Recognition of a cyanovirin-N domain by a helical minibinder

The binder covered a mixed surface on a cyanovirin-N domain-containing protein from Leotiomycetes: the amino terminus and its adjoining helix, a strand running into an acidic loop, and polar and charged residues near the carboxyl terminus. Two helices of the 70-residue minibinder lay against this surface. All structures and binding outcomes here were estimated by computation, and none was measured.

Target sequence: MSFHISAQDVRVEDNHILKASIPNEDGELVEAELDLNTCIGNHDGSFAWEGQGYADSGDNFSFGLEGDDGVPILRGELRNVEGDGIPCDINISERISNQNGQLVFE

Starting binder: NSKEMERFYERQAQKYFDEFVRFKKQAEASGDAAAAAALRAEAKMYFQMFRMYDKMLEEFMRRMRRLQQQ

In silico complex, binder last:
């Protein structure tokens, strides 16, 4: 729920591969990744947790740490049911956690 | 409200993670083996505090999701 607090080098590659250096339970940084397409989808032009494949139905994806708190925000344009691209964003720390050096959807 | 509790747990987790990093860096810079070991022990204590608040945040958010589904 707040993996970004202890993470370094947080980025999204190929529009759907979240990568970061995160501490394991001993506090040692390890490289971890999670394919966000396995846990985020497109619901009528919005990012949706517990869905799949959002990267296949959108364009203009970007990712960054935003705000004073450095929150990891994924942005893009997702096609709604009418085929129109809708700008949307999602805070991926809402449902992604660090479990002993692994990025996990919960 | 739930946003205030979420922010509280996040701030505590951030605070203790920052202390962990600070003591870890001091241990790595130390040329005295006994001083480095003491600094690493202190860093480990702060890391455990960070993990505690991180786990509390996880459980809090999980509980809030269950309530929203009811």
């Amino acid at each position: 729920m707040s993996f970004h607090i202890s993470a370094q080098d947080v980025r999204v590659e190929d529009n759907h591969i979240l990568k970061a250096s995160i501490p394991n339970e001993d506090g040692e940084l390890v490289e971890a990744e999670l394919d966000l397409n396995t846990c985020i989808g497109n619901h009528d032009g919005s990012f949706a947790w517990e869905g799949q494949g959002y990267a296949d139905s959108g364009d203009n994806f970007s990712f960054g740490l935003e705000g004073d708190d450095g929150v990891p925000i994924l942005r893009g344009e997702l096609r709604n049911v009418e085929g129109d691209g809708i700008p949307c964003d999602i805070n991926i720390s809402e449902r992604i956690s660090n479990q002993n050096g692994q990025l996990v959807f919960e | 409200n739930s946003k205030e509790m979420e922010r509280f747990y996040e701030r505590q987790a951030q605070k203790y993670f920052d202390e962990f990093v600070r003591f870890k860096k001091q241990a790595e810079a130390s040329g005295d083996a006994a001083a480095a070991a003491a600094l690493r022990a202190e860093a480990k204590m702060y890391f455990q505090m960070f993990r505690m608040y991180d786990k509390m945040l996880e459980e809090f958010m999980r509980r809030m999701r269950r309530l929203q589904q009811q």

Each candidate was made from, and compared with, the best design so far, called the parent. Replacements were always in the binder, and target residues are marked as such.

1. F17Y+F50Y replaced two phenylalanines that lay against target S6, the first also touching target I5. In the prediction, the change seemed to help, and the candidate became the parent. Both rings kept their packing, while Y17 gained a hydrogen bond to the backbone of target S6 and Y50 also bonded to that serine. The hydroxyls probably added polar recognition at little cost in fit.

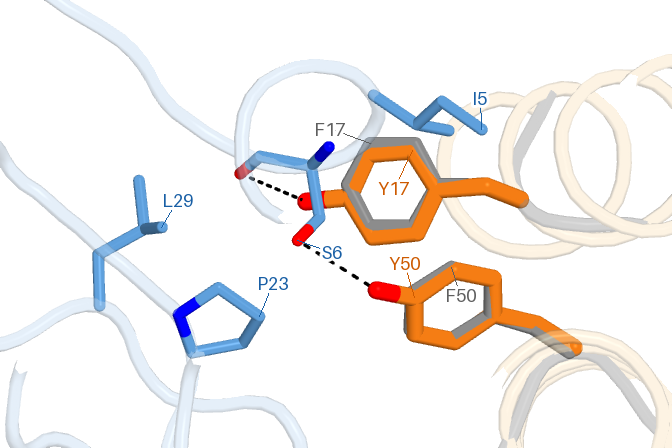
F17Y+F50Y near target I5, S6 and P23, with old side chains gray, new ones orange and target residues blue. These views use one predicted model apiece and draw its polar contacts as dashes; some don't hold up in repeat predictions, and the text doesn't count them.

2. L57E+E58F altered a leucine that grazed target M1 and S2, and a glutamate that rested on target M1 and S97 near target E106. Predicted affinity decreased relative to the parent. E57 hydrogen-bonded to target M1 and S2, and F58 met target M1 and E106, but binder R62 lost its salt bridge to target E106. That loss may have outweighed the gains.

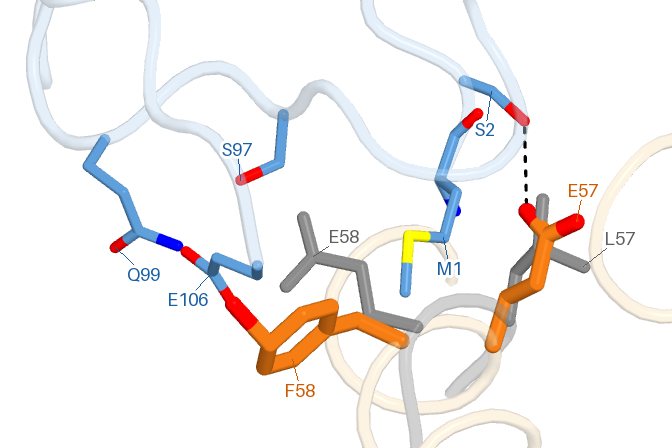
L57E+E58F near target M1, S2, S97 and E106.

3. Q14I+D54H was tried where the glutamine touched target I5 and the aspartate hydrogen-bonded to target S2. Modelled binding held about steady, and the parent stayed. I14 still met target I5, whereas H54 lost the hydrogen bond, suggesting that this bond was dispensable or offset by shifts in nearby packing.

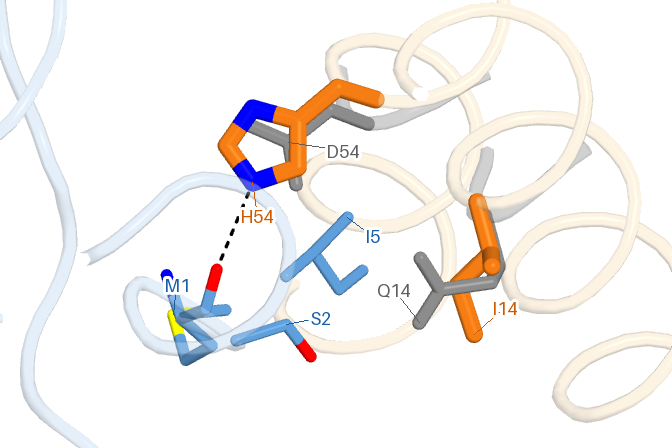
Q14I+D54H near target M1, S2 and I5.

4. Y17E+D54H replaced the tyrosine on target I5 and S6 and the aspartate bonded to target S2. The complex was expected to form far less readily, and the candidate was dropped. No reliable binding arrangement emerged. Since D54H had been tolerated in another pairing, the exchange of a ring for a charge at position 17 was the likelier cause.

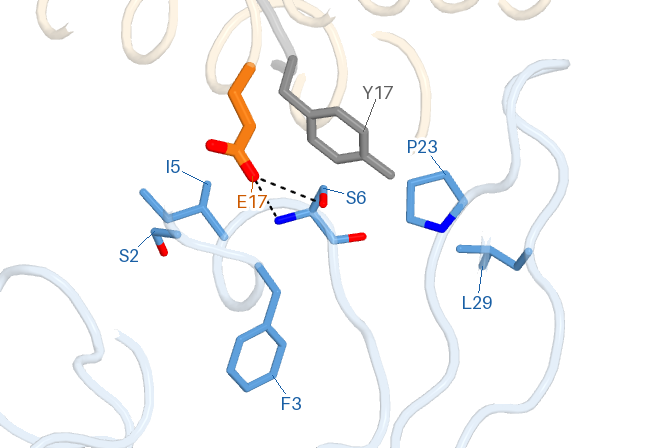
Y17E near target I5, S6, P23 and L29.

5. F47H+R65K changed a ring spanning target P23, E25, D26 and G27, and an arginine that lay against target R95 and hydrogen-bonded to the backbone of target E106. The change seemed to hurt predicted binding severely and was discarded. The binder could not be placed with confidence, so contacts could not explain the loss or assign it to either replacement.

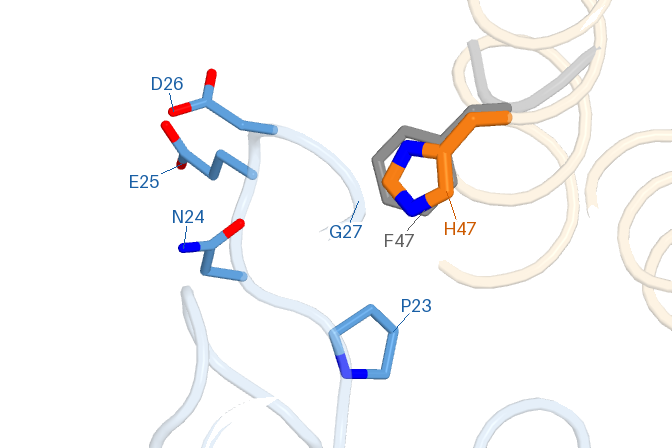
F47H, laid onto the parent's pose, near target P23, E25, D26 and G27.

6. Q14R+E58R replaced the glutamine on target I5 and the glutamate beside target M1, S97 and E106. Computed affinity increased, making this the new parent. R14 kept the contact with target I5 and hydrogen-bonded to the backbone of target D69, while R58 lay against all three of the glutamate's neighbours. Relief of repulsion from target E106 plausibly contributed, although the two effects were not separated.

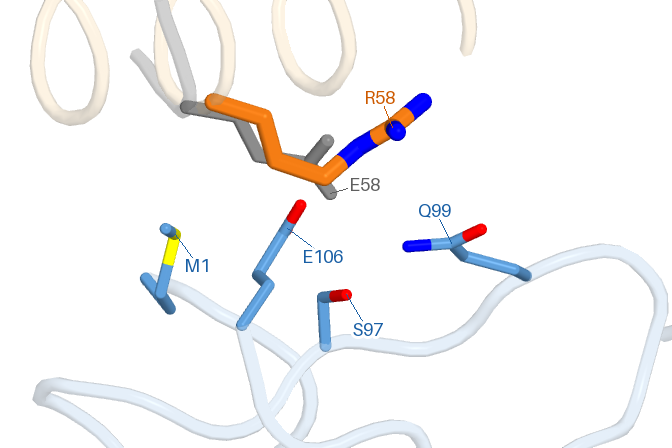
E58R near target M1, S97, Q99 and E106.

7. L57F+R58E was tried at two residues touching target M1, the arginine also reaching target S97 and E106. Binding dropped in the model, and the parent was retained. Both new residues still met target M1, but E58 again put negative charge near target E106, a likely source of the penalty.

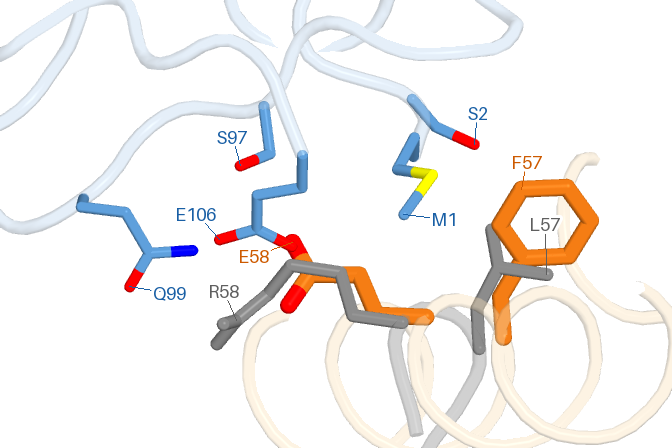
L57F+R58E near target M1, S97 and E106.

8. Q68A shortened a residue late in the second helix that had no lasting target contact. The complex was predicted to form about as readily, and the parent stayed. Alanine made no steady contact either, consistent with a position outside the interface.

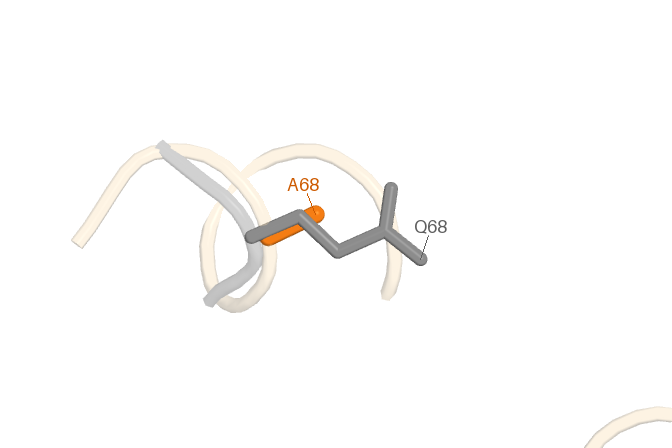
Q68A, with no target residue close enough to draw.

9. F20Y added a hydroxyl to a first-helix ring resting on target G27. The change seemed to do little to predicted binding and was not kept. Packing gave way to a hydrogen bond with the backbone of target G27, and binder R51 gained a salt bridge to target E25. Competition from water may have left these polar contacts with little net value.

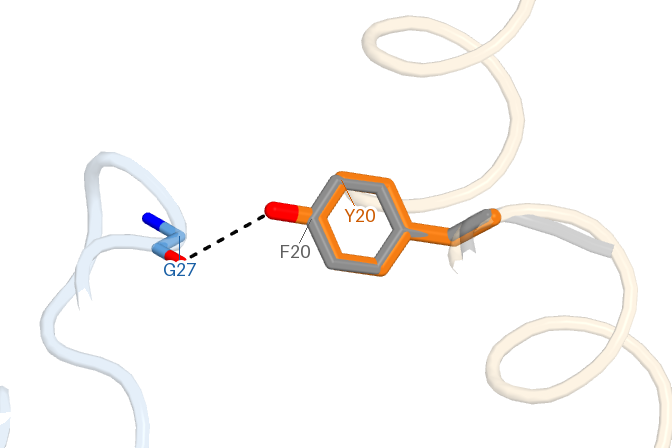
F20Y near target G27.

10. A13M lengthened a first-helix residue that only brushed target I5. Predicted affinity increased, and the candidate became the parent. Methionine settled against target S2 and I5, and binder E10 took over from D54 in hydrogen-bonding to target S2. The flexible, nonpolar chain probably filled space that alanine could not reach.

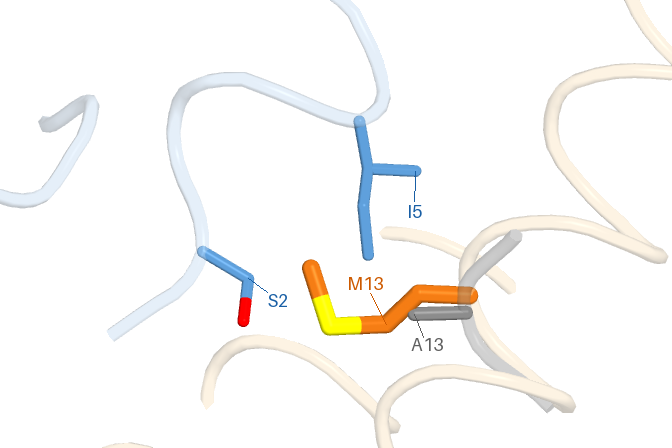
A13M near target S2 and I5.

11. R7M+F47D was tried on an arginine salt-bridged to target D69 and the ring covering target P23 and E25 through G27. Modelled binding fell sharply, and the parent stood. Neither new residue held a steady contact, and packing of binder Y50 on target S6 and of binder R58 on target S97 was lost too. Both the broken salt bridge and a carboxylate facing the acidic loop could have contributed.

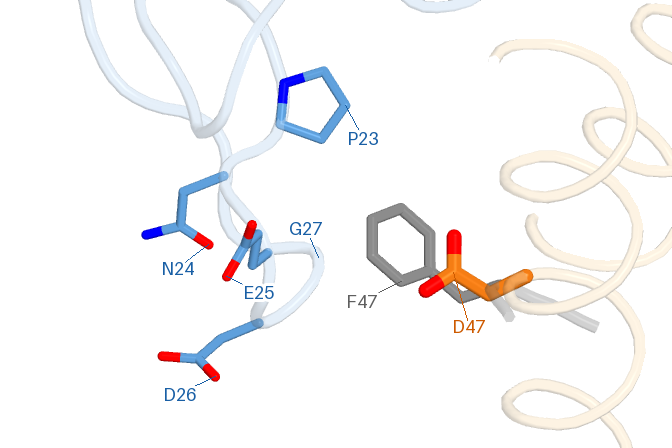
F47D near target P23, E25, D26 and G27.

12. M13A+R58E reverted the methionine on target S2 and I5 and the arginine on target M1 and S97. The complex was expected to form less readily, so neither reversion was kept. A13 scarcely reached target I5, and E58 sat near the like charge of target E106. Lost packing and renewed repulsion were the likely costs.

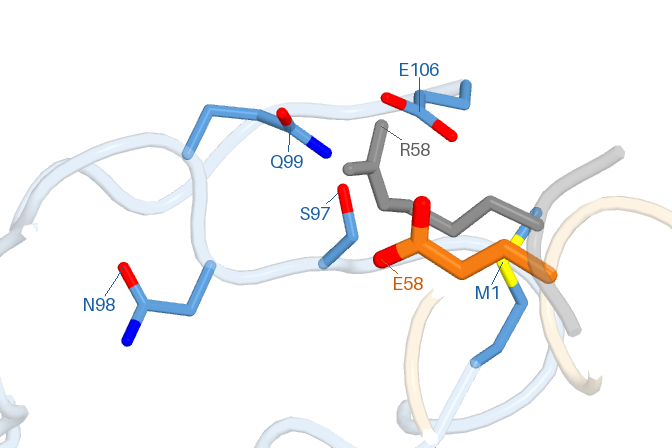
R58E near target M1, S97 and E106.

13. R58A+R65A truncated two arginines, one on target M1 and S97, the other on target R95 and the backbone of target E106. The change appeared to hurt computed binding and was set aside. The alanines made little or no contact, and binder R62 lost its salt bridge to target E106. The long side chains may have held this stretch of helix in place together.

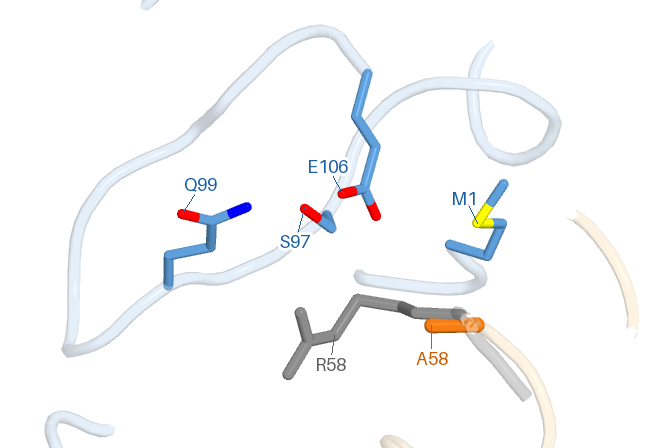
R58A near target M1, S97 and E106.

14. E10S+R65K replaced a glutamate that hydrogen-bonded to target S2 and touched target I5, along with the arginine at target R95 and E106. Predicted affinity decreased greatly, leaving the parent in place. S10 only grazed target I5. K65 found a salt bridge with target E50 but lost the arginine's packing and backbone bond, while staying near the positive target R95. Charge alone may not have substituted for arginine's flat, hydrogen-bonding group, though E10S could also have been responsible.

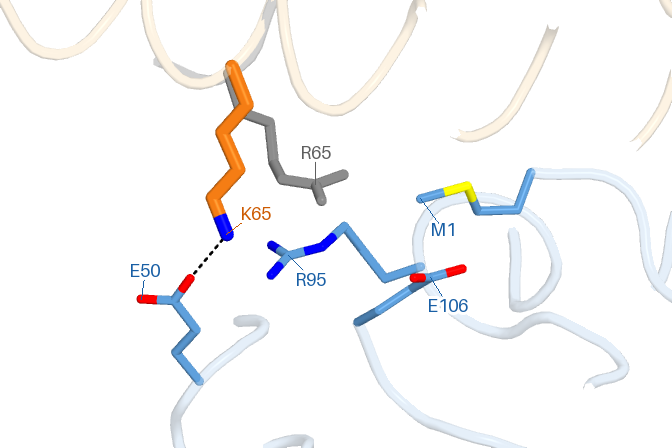
R65K near target E50, R95 and E106.

15. K25A was tried at a first-helix lysine with no persistent target contact. Binding held steady in the model, and the parent was unchanged. Alanine likewise found no partner, so this side chain probably mattered little to recognition.

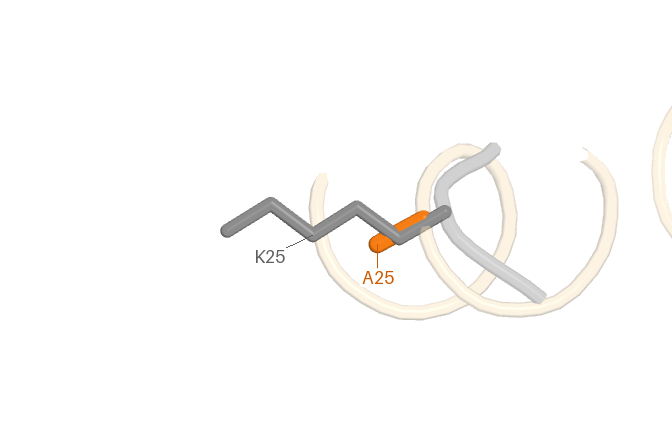
K25A, with no target residue close enough to draw.

16. M61Y put a ring in place of a second-helix methionine lying against target M1. The complex was predicted to form far less readily, and the candidate was dropped. Y61 still touched target M1, but binder L57 lost that contact, binder R58 left target S97, and binder E10 lost its bond to target S2. The bulkier, stiffer side chain probably disturbed the seating of both helices.

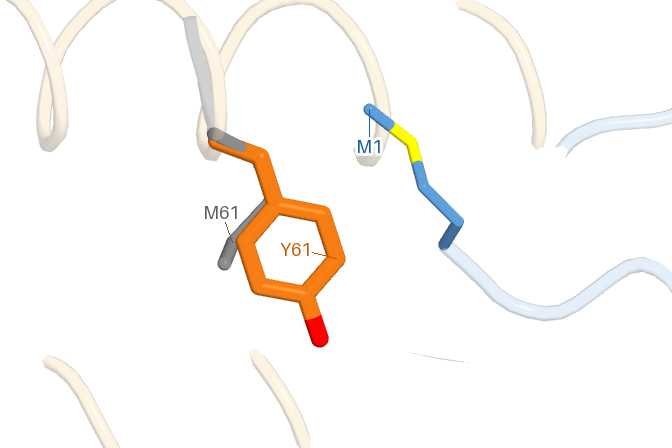
M61Y near target M1.

17. F47N exchanged the ring over target P23 and E25 through G27 for a small amide. The change seemed to leave predicted binding much as it was and was not adopted. N47 and binder R51 both hydrogen-bonded to the backbone of target E25, which may have compensated for the lost packing.

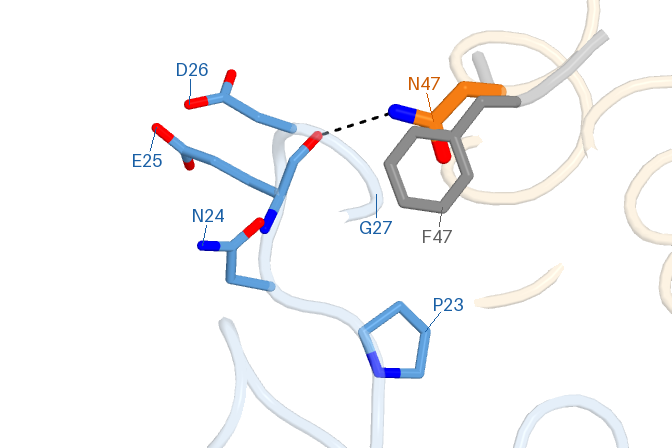
F47N near target P23, E25, D26 and G27.

The best design was candidate 10, which carried A13M+Q14R+F17Y+F50Y+E58R relative to the start. Its predicted binding was far better than the starting binder's, and its interface was modelled with confidence.

Final binder: NSKEMERFYERQMRKYYDEFVRFKKQAEASGDAAAAAALRAEAKMYFQMYRMYDKMLREFMRRMRRLQQQ

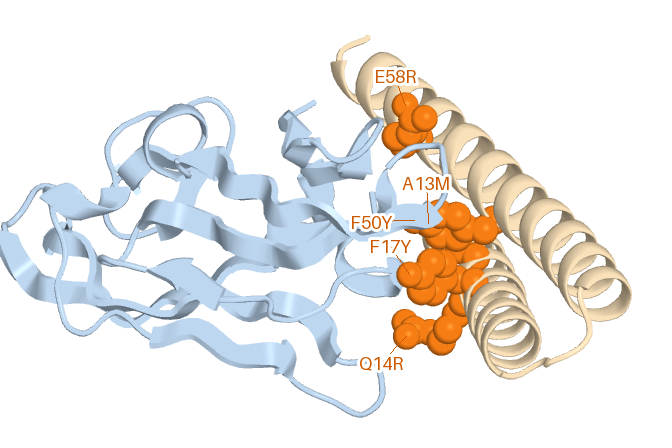
The final complex, with the target pale blue, the binder pale orange and side chains that differ from the start as orange spheres.

Around target S2, I5 and S6, the predictions favored methionine at binder position 13, the only gain traced to a single replacement, and tyrosines at 17 and 50, which were introduced together. Binder E10 and R14 completed this patch, with R7 paired to target D69. Target M1 was covered by binder L57, R58 and M61, and the flexible methionine at 61 was strongly preferred to tyrosine. Near target R95, S97 and E106, the favored designs carried arginines at 58, 62 and 65. The target's acidic loop accepted either packing or neutral backbone hydrogen bonding, from phenylalanine or asparagine at 47 and phenylalanine or tyrosine at 20.

Besides tyrosine at 61, the predictions disfavored candidates with acidic residues at 17, 47 or 58, histidine at 47, or lysine or alanine at 65, although that evidence came from paired replacements. Overall, they favored close packing around the target's amino terminus and long, positive side chains beside its carboxyl terminus.